How does a nanobody grip a surface where greasy side chains lie among charged ones? Covering the first is generally favorable, but burying the second without partners is costly. Here that surface is formed by strands, a loop and helical residues of a BamE domain-containing outer membrane protein assembly factor from Lautropia. All structures and binding effects are computed, not measured, and may be mistaken.

Target: MKSAKPSNTVSSQAFAPRSWRHRAWALLLAITPLGAACDFIAQKDLTPGQSTEADVRRWMGQPEMIWEESDGSRTLEYPRGPMGKETYFVTIGADGRYRRIEQVLTEENFRKVQPGMTRDQVRQILGKPGEISRFKRQNEEVWGWRYLEATQRTMFFYAHFDQDTGLLKRTDQMQDWKTSKH

Starting nanobody: EVQLVESGGGLVQPGGSLRLSCAASGRTSSINDMAWFRQAPGQEREFVAGINLRFGSTLYADSVRGRFTNSRDNSKNTLYLQMNSLRAEDTAVYYCAAKDSVIVLREPKPSKFDYWGQGTLVTVSS

The predicted pose of the binder on its target:
């Protein structure tokens, strides 16, 4: 038997209706699900207002960071870079219940990133970068996010911070050289 | 138990610099977040700067952004606050605080912190 799903999911108890116990085997897969397919399945199996933070962690793994908002709700950060092209923010209400999942690497959010922002302010918009590079000559720390634009083209968004002040100087967007046509 | 001891306060002229230290001792392995708060006469204690030790994120109050920098020496369990371009309105008693929770607070409030130092006075006067 193959697991019936191509995604590598941690089995949740909400996934109970399976008919397969009559012949053999339950290689209970200790699956470490990280990737777009696992994230897609988690979105289908999470019910707003009912699922808990524990359910979110079961499906999506450990968050890379957790913020508490002023209203007592929490945001769980799930970056999938540098290999993936997504970063998800999951909102848990003050009542401990799942509210929504959002992909944050979008043109709308890139436009919110402005000179003068701190590293923390940029992370609150785009999440953890997939890559950090430091350039001594320019005295810069550059954060990079790999993302997929609407036309399925792979792109990079870069945020250039002054290394001493930690304040954003400028941003760039560039096509992945592998997908460039000359 | 966790003890926090601040040092490095003093009198400084406007435009000057000062570095504060907060030494943590005791059961410090439980600490996941450390922060500086300050209290000016007649004012409530306000957040200045924080660092989350689990996630490495830093947060600064808008009033100090770009002028103050947190740093940490993991080998000594010491948090530093480098204060540059000091102004008269920076005059306050500065407190080190720590919490067990790993959660990064977008609006850090004193009530969310488990351990406190006794404070060190910073006076910025011409």
């Amino acid at each position: 038997m193959k697991s019936a799903k191509p995604s590598n999911t941690v089995s949740s108890q909400a996934f109970a209706p399976r008919s397969w116990r009559h012949r053999a085997w339950a290689l209970l897969l200790a699956i470490t699900p990280l990737g777009a397919a696992c994230d897609f399945i988690a979105q289908k199996d999470l019910t707003p207002g009912q699922s808990t933070e524990a359910d979110v962690r079961r499906w999506m793994g450990q968050p890379e960071m957790i913020w508490e908002e002023s209203d007592g709700s929490r945001t769980l950060e799930y970056p999938r870079g540098p290999m993936g092209k997504e970063t998800y923010f999951v909102t848990i209400g003050a009542d401990g219940r799942y509210r929504r999942i959002e992909q944050v690497l979008t043109e709308e959010n890139f436009r919110k990133v402005q000179p003068g922002m701190t590293r923390d302010q940029v992370r609150q918009i785009l999440g953890k970068p997939g890559e950090i590079s430091r350039f001594k000559r320019q005295n810069e720390e550059v954060w990079g996010w790999r993302y997929l634009e609407a036309t399925q083209r792979t792109m990079f968004f870069y945020a250039h911070f002054d290394q001493d002040t930690g304040l954003l100087k400028r941003t760039d967007q560039m096509q992945d050289w592998k997908t460039s046509k000359h | 138990e966790v003890q926090l001891v601040e040092s490095g306060g003093g009198l400084v002229q406007p435009g000057g610099s000062l570095r504060l230290s907060c030494a943590a001792s005791g059961r410090t392995s439980s600490i996941n977040d450390m922060a500086w708060f300050r209290q000016a006469p007649g004012q409530e204690r306000e957040f200045v700067a924080g660092i989350n030790l689990r996630f490495g994120s830093t947060l600064y109050a808008d009033s100090v952004r770009g002028r103050f920098t947190n740093s940490r020496d993991n080998s000594k369990n010491t948090l530093y606050l480098q204060m540059n371009s000091l102004r008269a309105e920076d005059t306050a008693v500065y407190y080190c605080a720590a919490k067990d929770s790993v959660i990064v607070l977008r609006e850090p409030k004193p009530s969310k912190f488990d351990y406190w130092g006794q404070g060190t006075l910073v006076t910025v006067s011409s």

Numbering is sequential along each chain, not by an antibody scheme. Every mutation is in the nanobody's CDR2 (here positions 52–59) or CDR3 (99–112), and the starting design is the first lead.

## Trial 1

Do serine 57 to aspartate, valine 104 to alanine and leucine 105 to tyrosine weaken binding? Yes, greatly, the prediction says. In the current lead, Ser57 touches target Met65, Leu105 touches target Glu68, and Val104 lies against target Met65 and Trp67 while hydrogen-bonding, backbone to backbone, with Ile66 and Glu68. The variant has no reliable pose, though alanine plausibly covers too little surface.

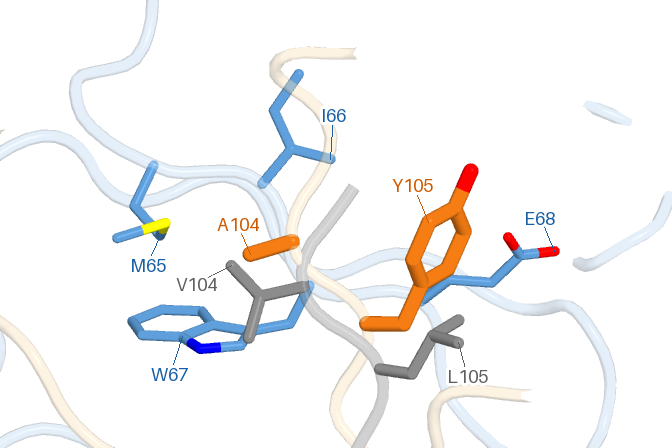
Ala104 and Tyr105 near target Met65–Glu68, with old side chains gray, new ones orange and target residues blue. Each close-up shows one of several predicted models, with close polar atoms joined by dashes; some don't hold up in repeat predictions, and the text doesn't count them.

## Trial 2

Is binding better, worse or the same with lysine 99 to histidine, valine 104 to proline and glutamate 107 to aspartate? Much worse, as modelled. Lys99 had no steady contact, and Glu107 touched target Ser70. No dependable pose emerges, but proline is a suspect: it lacks the backbone NH used in strand pairing.

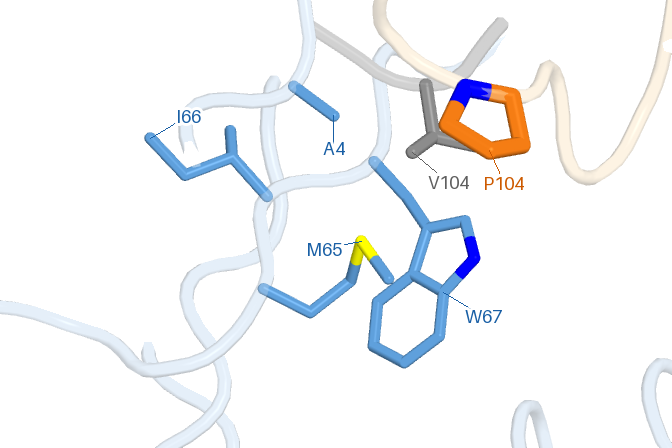
Valine 104 to proline, beside target Met65, Ile66 and Trp67.

## Trial 3

Are serine 57 to tryptophan, leucine 59 to glutamate and isoleucine 103 to histidine tolerated? No, predicted affinity falls. Ile103 rested against target Ile66, Glu68 and Arg74, while Leu59 grazed target Asp120, which might repel a glutamate. The new contacts are uncertain.

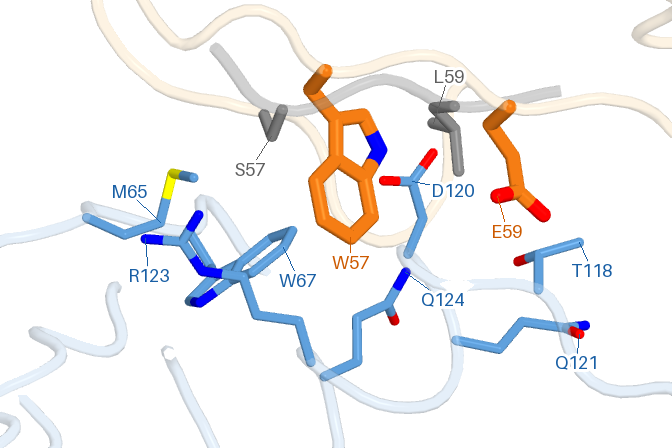
Trp57 and Glu59, with target Met65, Trp67 and Asp120.

## Trial 4

If we change asparagine 52 to arginine, valine 102 to arginine and isoleucine 103 to threonine, do we lose affinity? No, we are predicted to gain it, and this becomes the current lead. Asn52 had no steady partner, whereas Arg52 lies against target Trp67 and forms a salt bridge with Asp120. Thr103 keeps target Ile66, leaves Arg74 and hydrogen-bonds to Glu68. Neither residue at 102 makes steady contact.

The pose also shifts. Ser57 leaves target Met65 to hydrogen-bond with Asp120, Leu59 settles against that aspartate, and framework Arg65 leaves target Thr118. Giving the target's carboxylates partners probably helps, but no mutation can be credited alone.

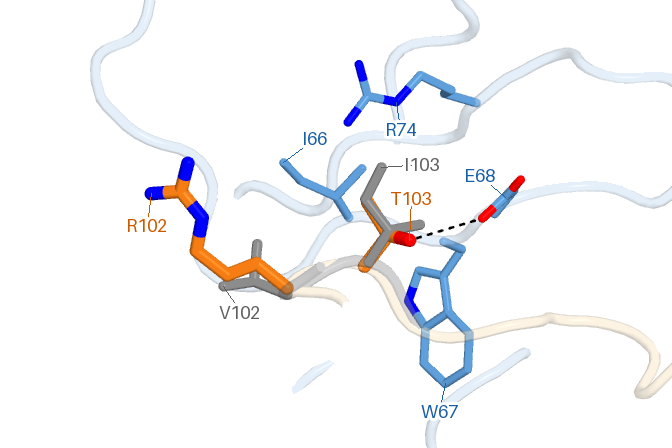
Thr103 and Arg102, with target Ile66, Glu68 and Arg74.

## Trial 5

Where do threonine 58 to leucine and threonine 103 to isoleucine rank together? Below the current lead in predicted binding. Position 58 only brushes the target either way. Ile103 touches target Ile66 and Glu68 but cannot make threonine's hydrogen bond. This suggests the hydroxyl matters, although Leu58 may contribute.

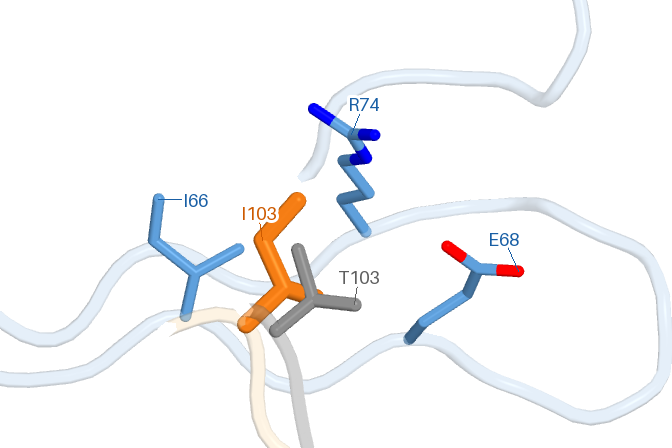
Threonine 103 to isoleucine, beside target Ile66, Glu68 and Arg74.

## Trial 6

Are threonine 58 to proline and leucine 105 to isoleucine an upgrade? No, they are a large predicted downgrade, without a trustworthy pose. Thr58 made little contact, and Leu105 touched target Glu68. Proline might distort CDR2, or isoleucine's branching near the backbone might fit poorly.

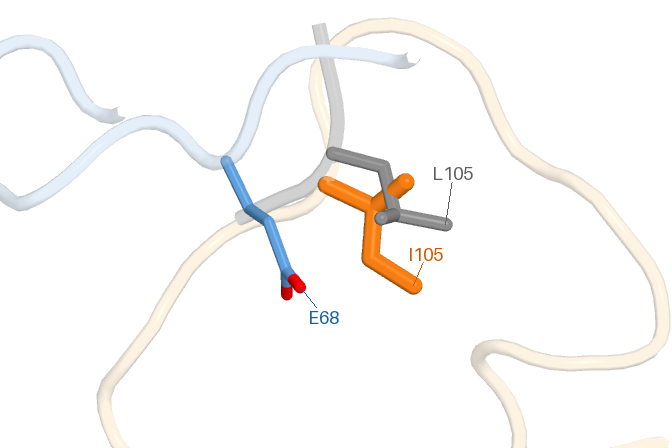
Leucine 105 to isoleucine, beside target Glu68.

## Trial 7

Does valine 104 to threonine make a weaker binder? No, a stronger one is predicted, and it becomes the current lead. Threonine keeps valine's contacts with target Met65 and Trp67 and its backbone bonds to Ile66 and Glu68, so contacts do not explain the gain. Both residues branch at the beta carbon, which favors strands, and a hydroxyl may suit a partly exposed position better.

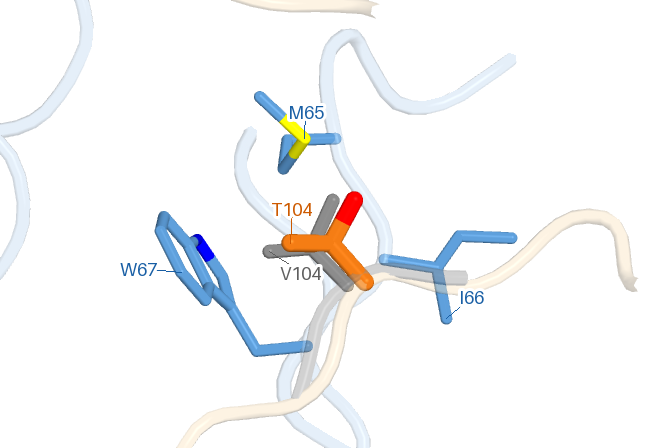
Valine 104 to threonine, beside target Met65, Ile66 and Trp67.

## Trial 8

Do arginine 52 to serine, arginine 102 to lysine and lysine 109 to arginine improve, worsen or preserve binding? They worsen it sharply in the prediction, leaving the pose unresolved. Positions 102 and 109 only skimmed the target and keep their charge. The likelier cause is Ser52, which is short and cannot form the salt bridge to target Asp120.

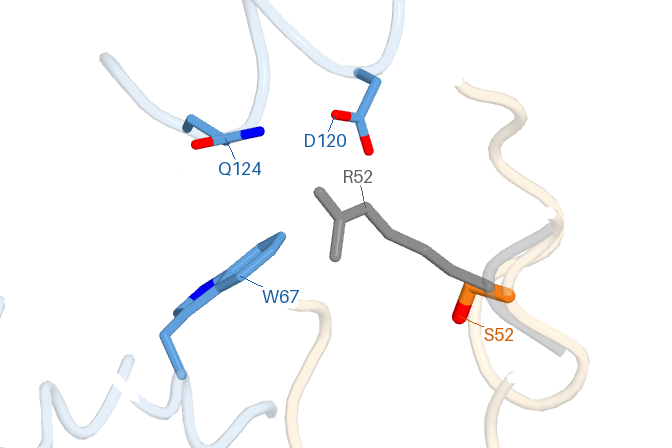
Arginine 52 to serine, overlaid on the lead's pose near target Trp67 and Asp120.

## Trial 9

Can arginine 52 to tyrosine, serine 57 to aspartate and leucine 59 to phenylalanine be made without cost? No, much of the predicted affinity goes. All three original residues contacted target Asp120. No firm pose is available, but removing a positive charge and adding a negative one should disfavor that approach.

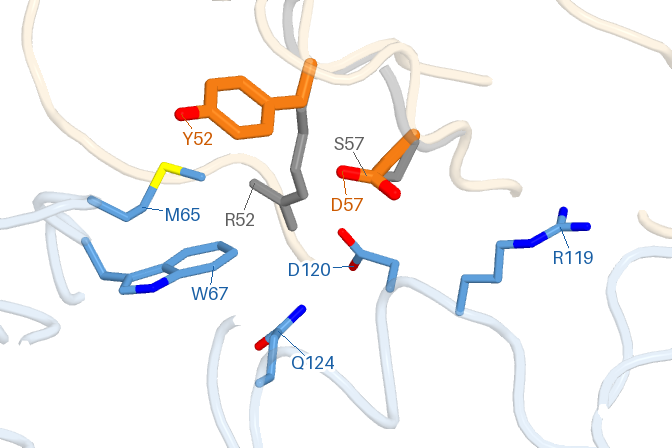
Tyr52 and Asp57, overlaid on the lead's pose near target Trp67 and Asp120.

## Trial 10

Do we lose affinity with serine 57 to proline, leucine 105 to valine and arginine 106 to aspartate? Yes, computed affinity falls steeply. Arg106 lay against target Trp67, paired backbones with Glu68, formed a salt bridge with Glu69 and hydrogen-bonded to Gln124. The variant's placement is uncertain, but Asp106 could repel that glutamate, and Pro57 lacks a hydroxyl for target Asp120.

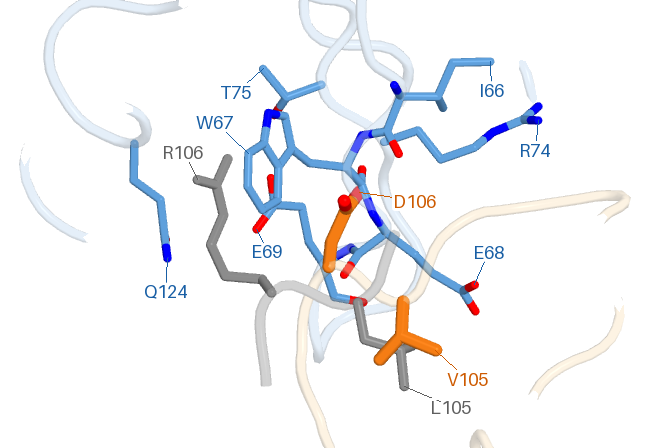
Asp106 and Val105, overlaid on the lead's pose near target Trp67, Glu68, Glu69 and Gln124.

## Trial 11

How does a variant with phenylalanine 55 to valine, serine 57 to alanine and leucine 59 to valine rank? Below the current lead, by prediction. Phe55 reached target Met65, Arg123 and Trp143, while Val55 retains only Arg123. Ala57 loses the hydrogen bond to target Asp120 and, like Val59, hardly reaches it. The smaller side chains apparently leave this patch underfilled.

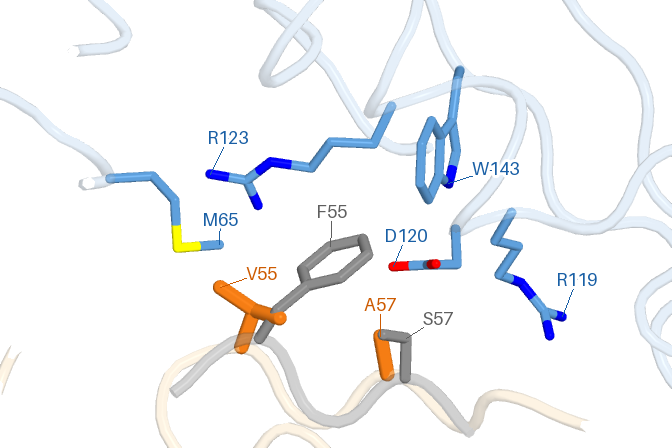
Val55 and Ala57, with target Met65, Asp120, Arg123 and Trp143.

## Trial 12

Do leucine 59 to histidine, threonine 103 to leucine and arginine 106 to leucine upgrade the current lead? No, the model gives a severe downgrade and no convincing pose. Leucines cannot reproduce Thr103's hydrogen bond to target Glu68 or Arg106's salt bridge to target Glu69, which may explain it. The part played by His59, replacing a contact with target Asp120, is unknown.

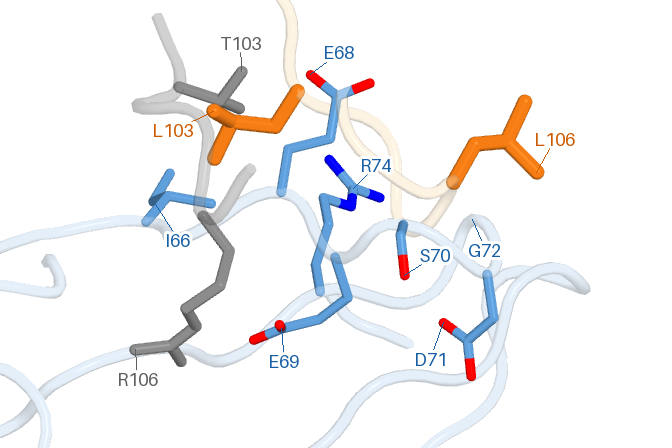
Leu103 and Leu106, overlaid on the lead's pose near target Ile66, Glu68 and Glu69.

## Trial 13

Would arginine 52 to leucine, lysine 99 to asparagine and glutamate 107 to tyrosine weaken binding? Yes, a far weaker binder is expected, with no settled pose. Glu107 scarcely met target Ser70, but Arg52 and, in this lead, Lys99 formed salt bridges with target Asp120 and Glu68, respectively. Neutralizing both is a plausible cause.

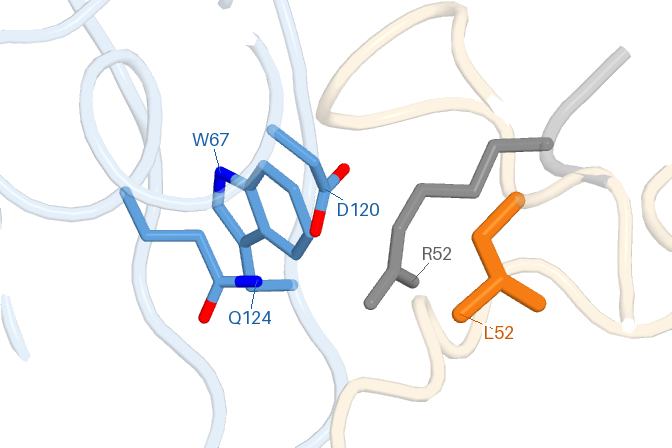
Arginine 52 to leucine, overlaid on the lead's pose near target Trp67 and Asp120.

## Trial 14

Is the variant with phenylalanine 55 to tyrosine and lysine 109 to tyrosine better, worse or unchanged? Its predicted binding is far worse. Tyr109 turns a glancing contact with target Ser70 into packing and a hydrogen bond to its backbone. Tyr55, however, keeps target Met65 while losing Arg123 and Trp143. Its hydroxyl may not fit, or losing Lys109's charge may hurt near an acidic surface.

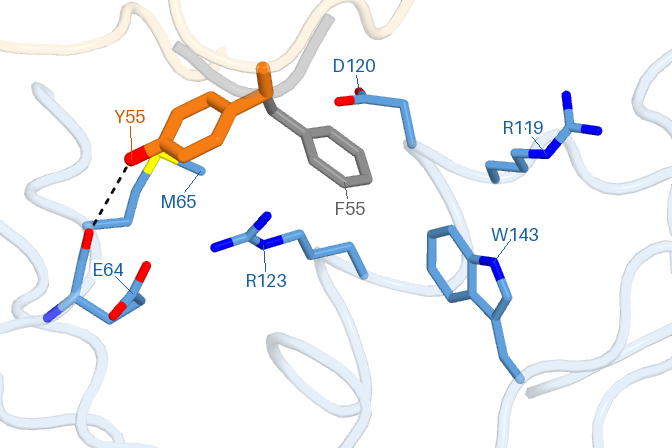
Phenylalanine 55 to tyrosine, with target Met65, Arg123 and Trp143.

## Trial 15

Are proline 108 to phenylalanine and proline 110 to alanine tolerated? Yes, and predicted affinity improves greatly, making this the current lead. Neither position steadily touches the target before or after. Elsewhere, Thr103 gains packing against target Glu68, while Lys112 loses its salt bridge to it. These contacts hardly explain the gain, but removing the prolines may let CDR3 adopt a more suitable shape.

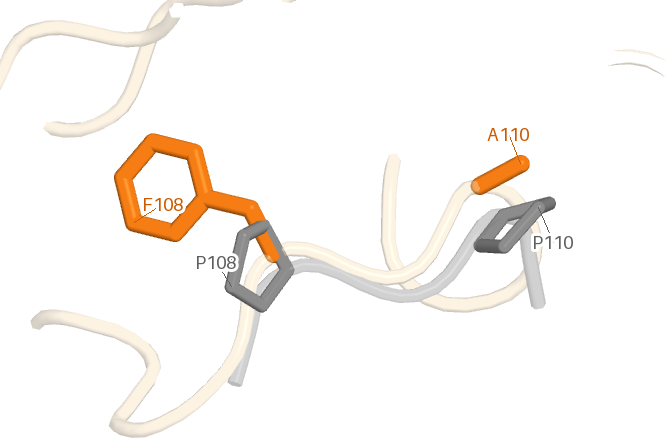
Prolines 108 and 110 to phenylalanine and alanine, with no target residue close enough to draw.

## Trial 16

If we change serine 57 to aspartate, threonine 103 to serine and threonine 104 to proline, is affinity lost? Yes, heavily in the model, and the pose is indeterminate. Asp57 would replace a hydrogen bond to target Asp120 with a like charge, Ser103 offers less surface to target Ile66, and Pro104 should disrupt backbone pairing. Any could be responsible.

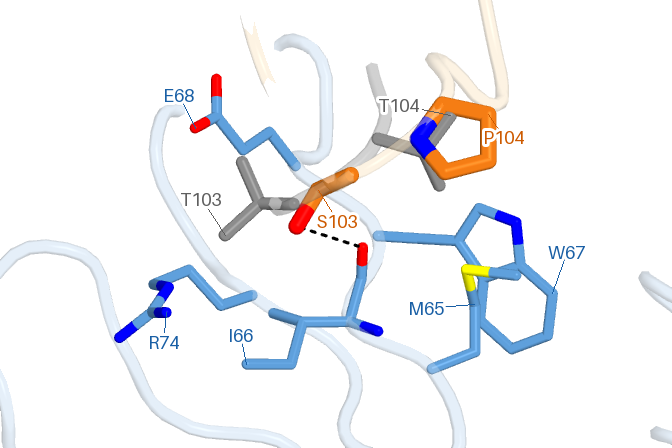
Pro104 and Ser103, beside target Met65–Glu68 and Arg74.

## What this target wants

The best design comes from trial 15 and carries Arg52, Arg102, Thr103, Thr104, Phe108 and Ala110. It is predicted to bind far better than the start, with a confidently modelled interface.

Final nanobody: EVQLVESGGGLVQPGGSLRLSCAASGRTSSINDMAWFRQAPGQEREFVAGIRLRFGSTLYADSVRGRFTNSRDNSKNTLYLQMNSLRAEDTAVYYCAAKDSRTTLREFKASKFDYWGQGTLVTVSS

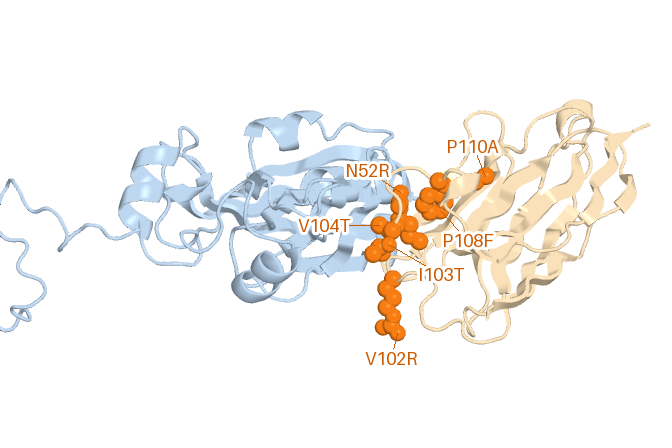
The final complex, with the target pale blue, the nanobody pale orange and side chains that differ from the start as orange spheres.

The predictions favor a CDR3 that pairs its backbone with target Ile66 and Glu68 through positions 104 and 106. Threonine outranks valine at 104, the only mutation tested alone. The target's acids appear to want complementary partners: Arg52 and Ser57 for Asp120, Lys99 and Thr103 for Glu68, and Arg106 for Glu69. In CDR2, Phe55 against target Arg123 and Leu59 against target Asp120 supply packing, while Arg54 hydrogen-bonds to the backbone of target Glu64. Away from the contacts, Phe108 and Ala110 together are favored over prolines.

With the caution that these changes all came in combinations, the predictions argue against acids at 57, 59 or 106, proline at 104, smaller side chains across CDR2, and replacing Leu105 or the arginines at 52 and 106.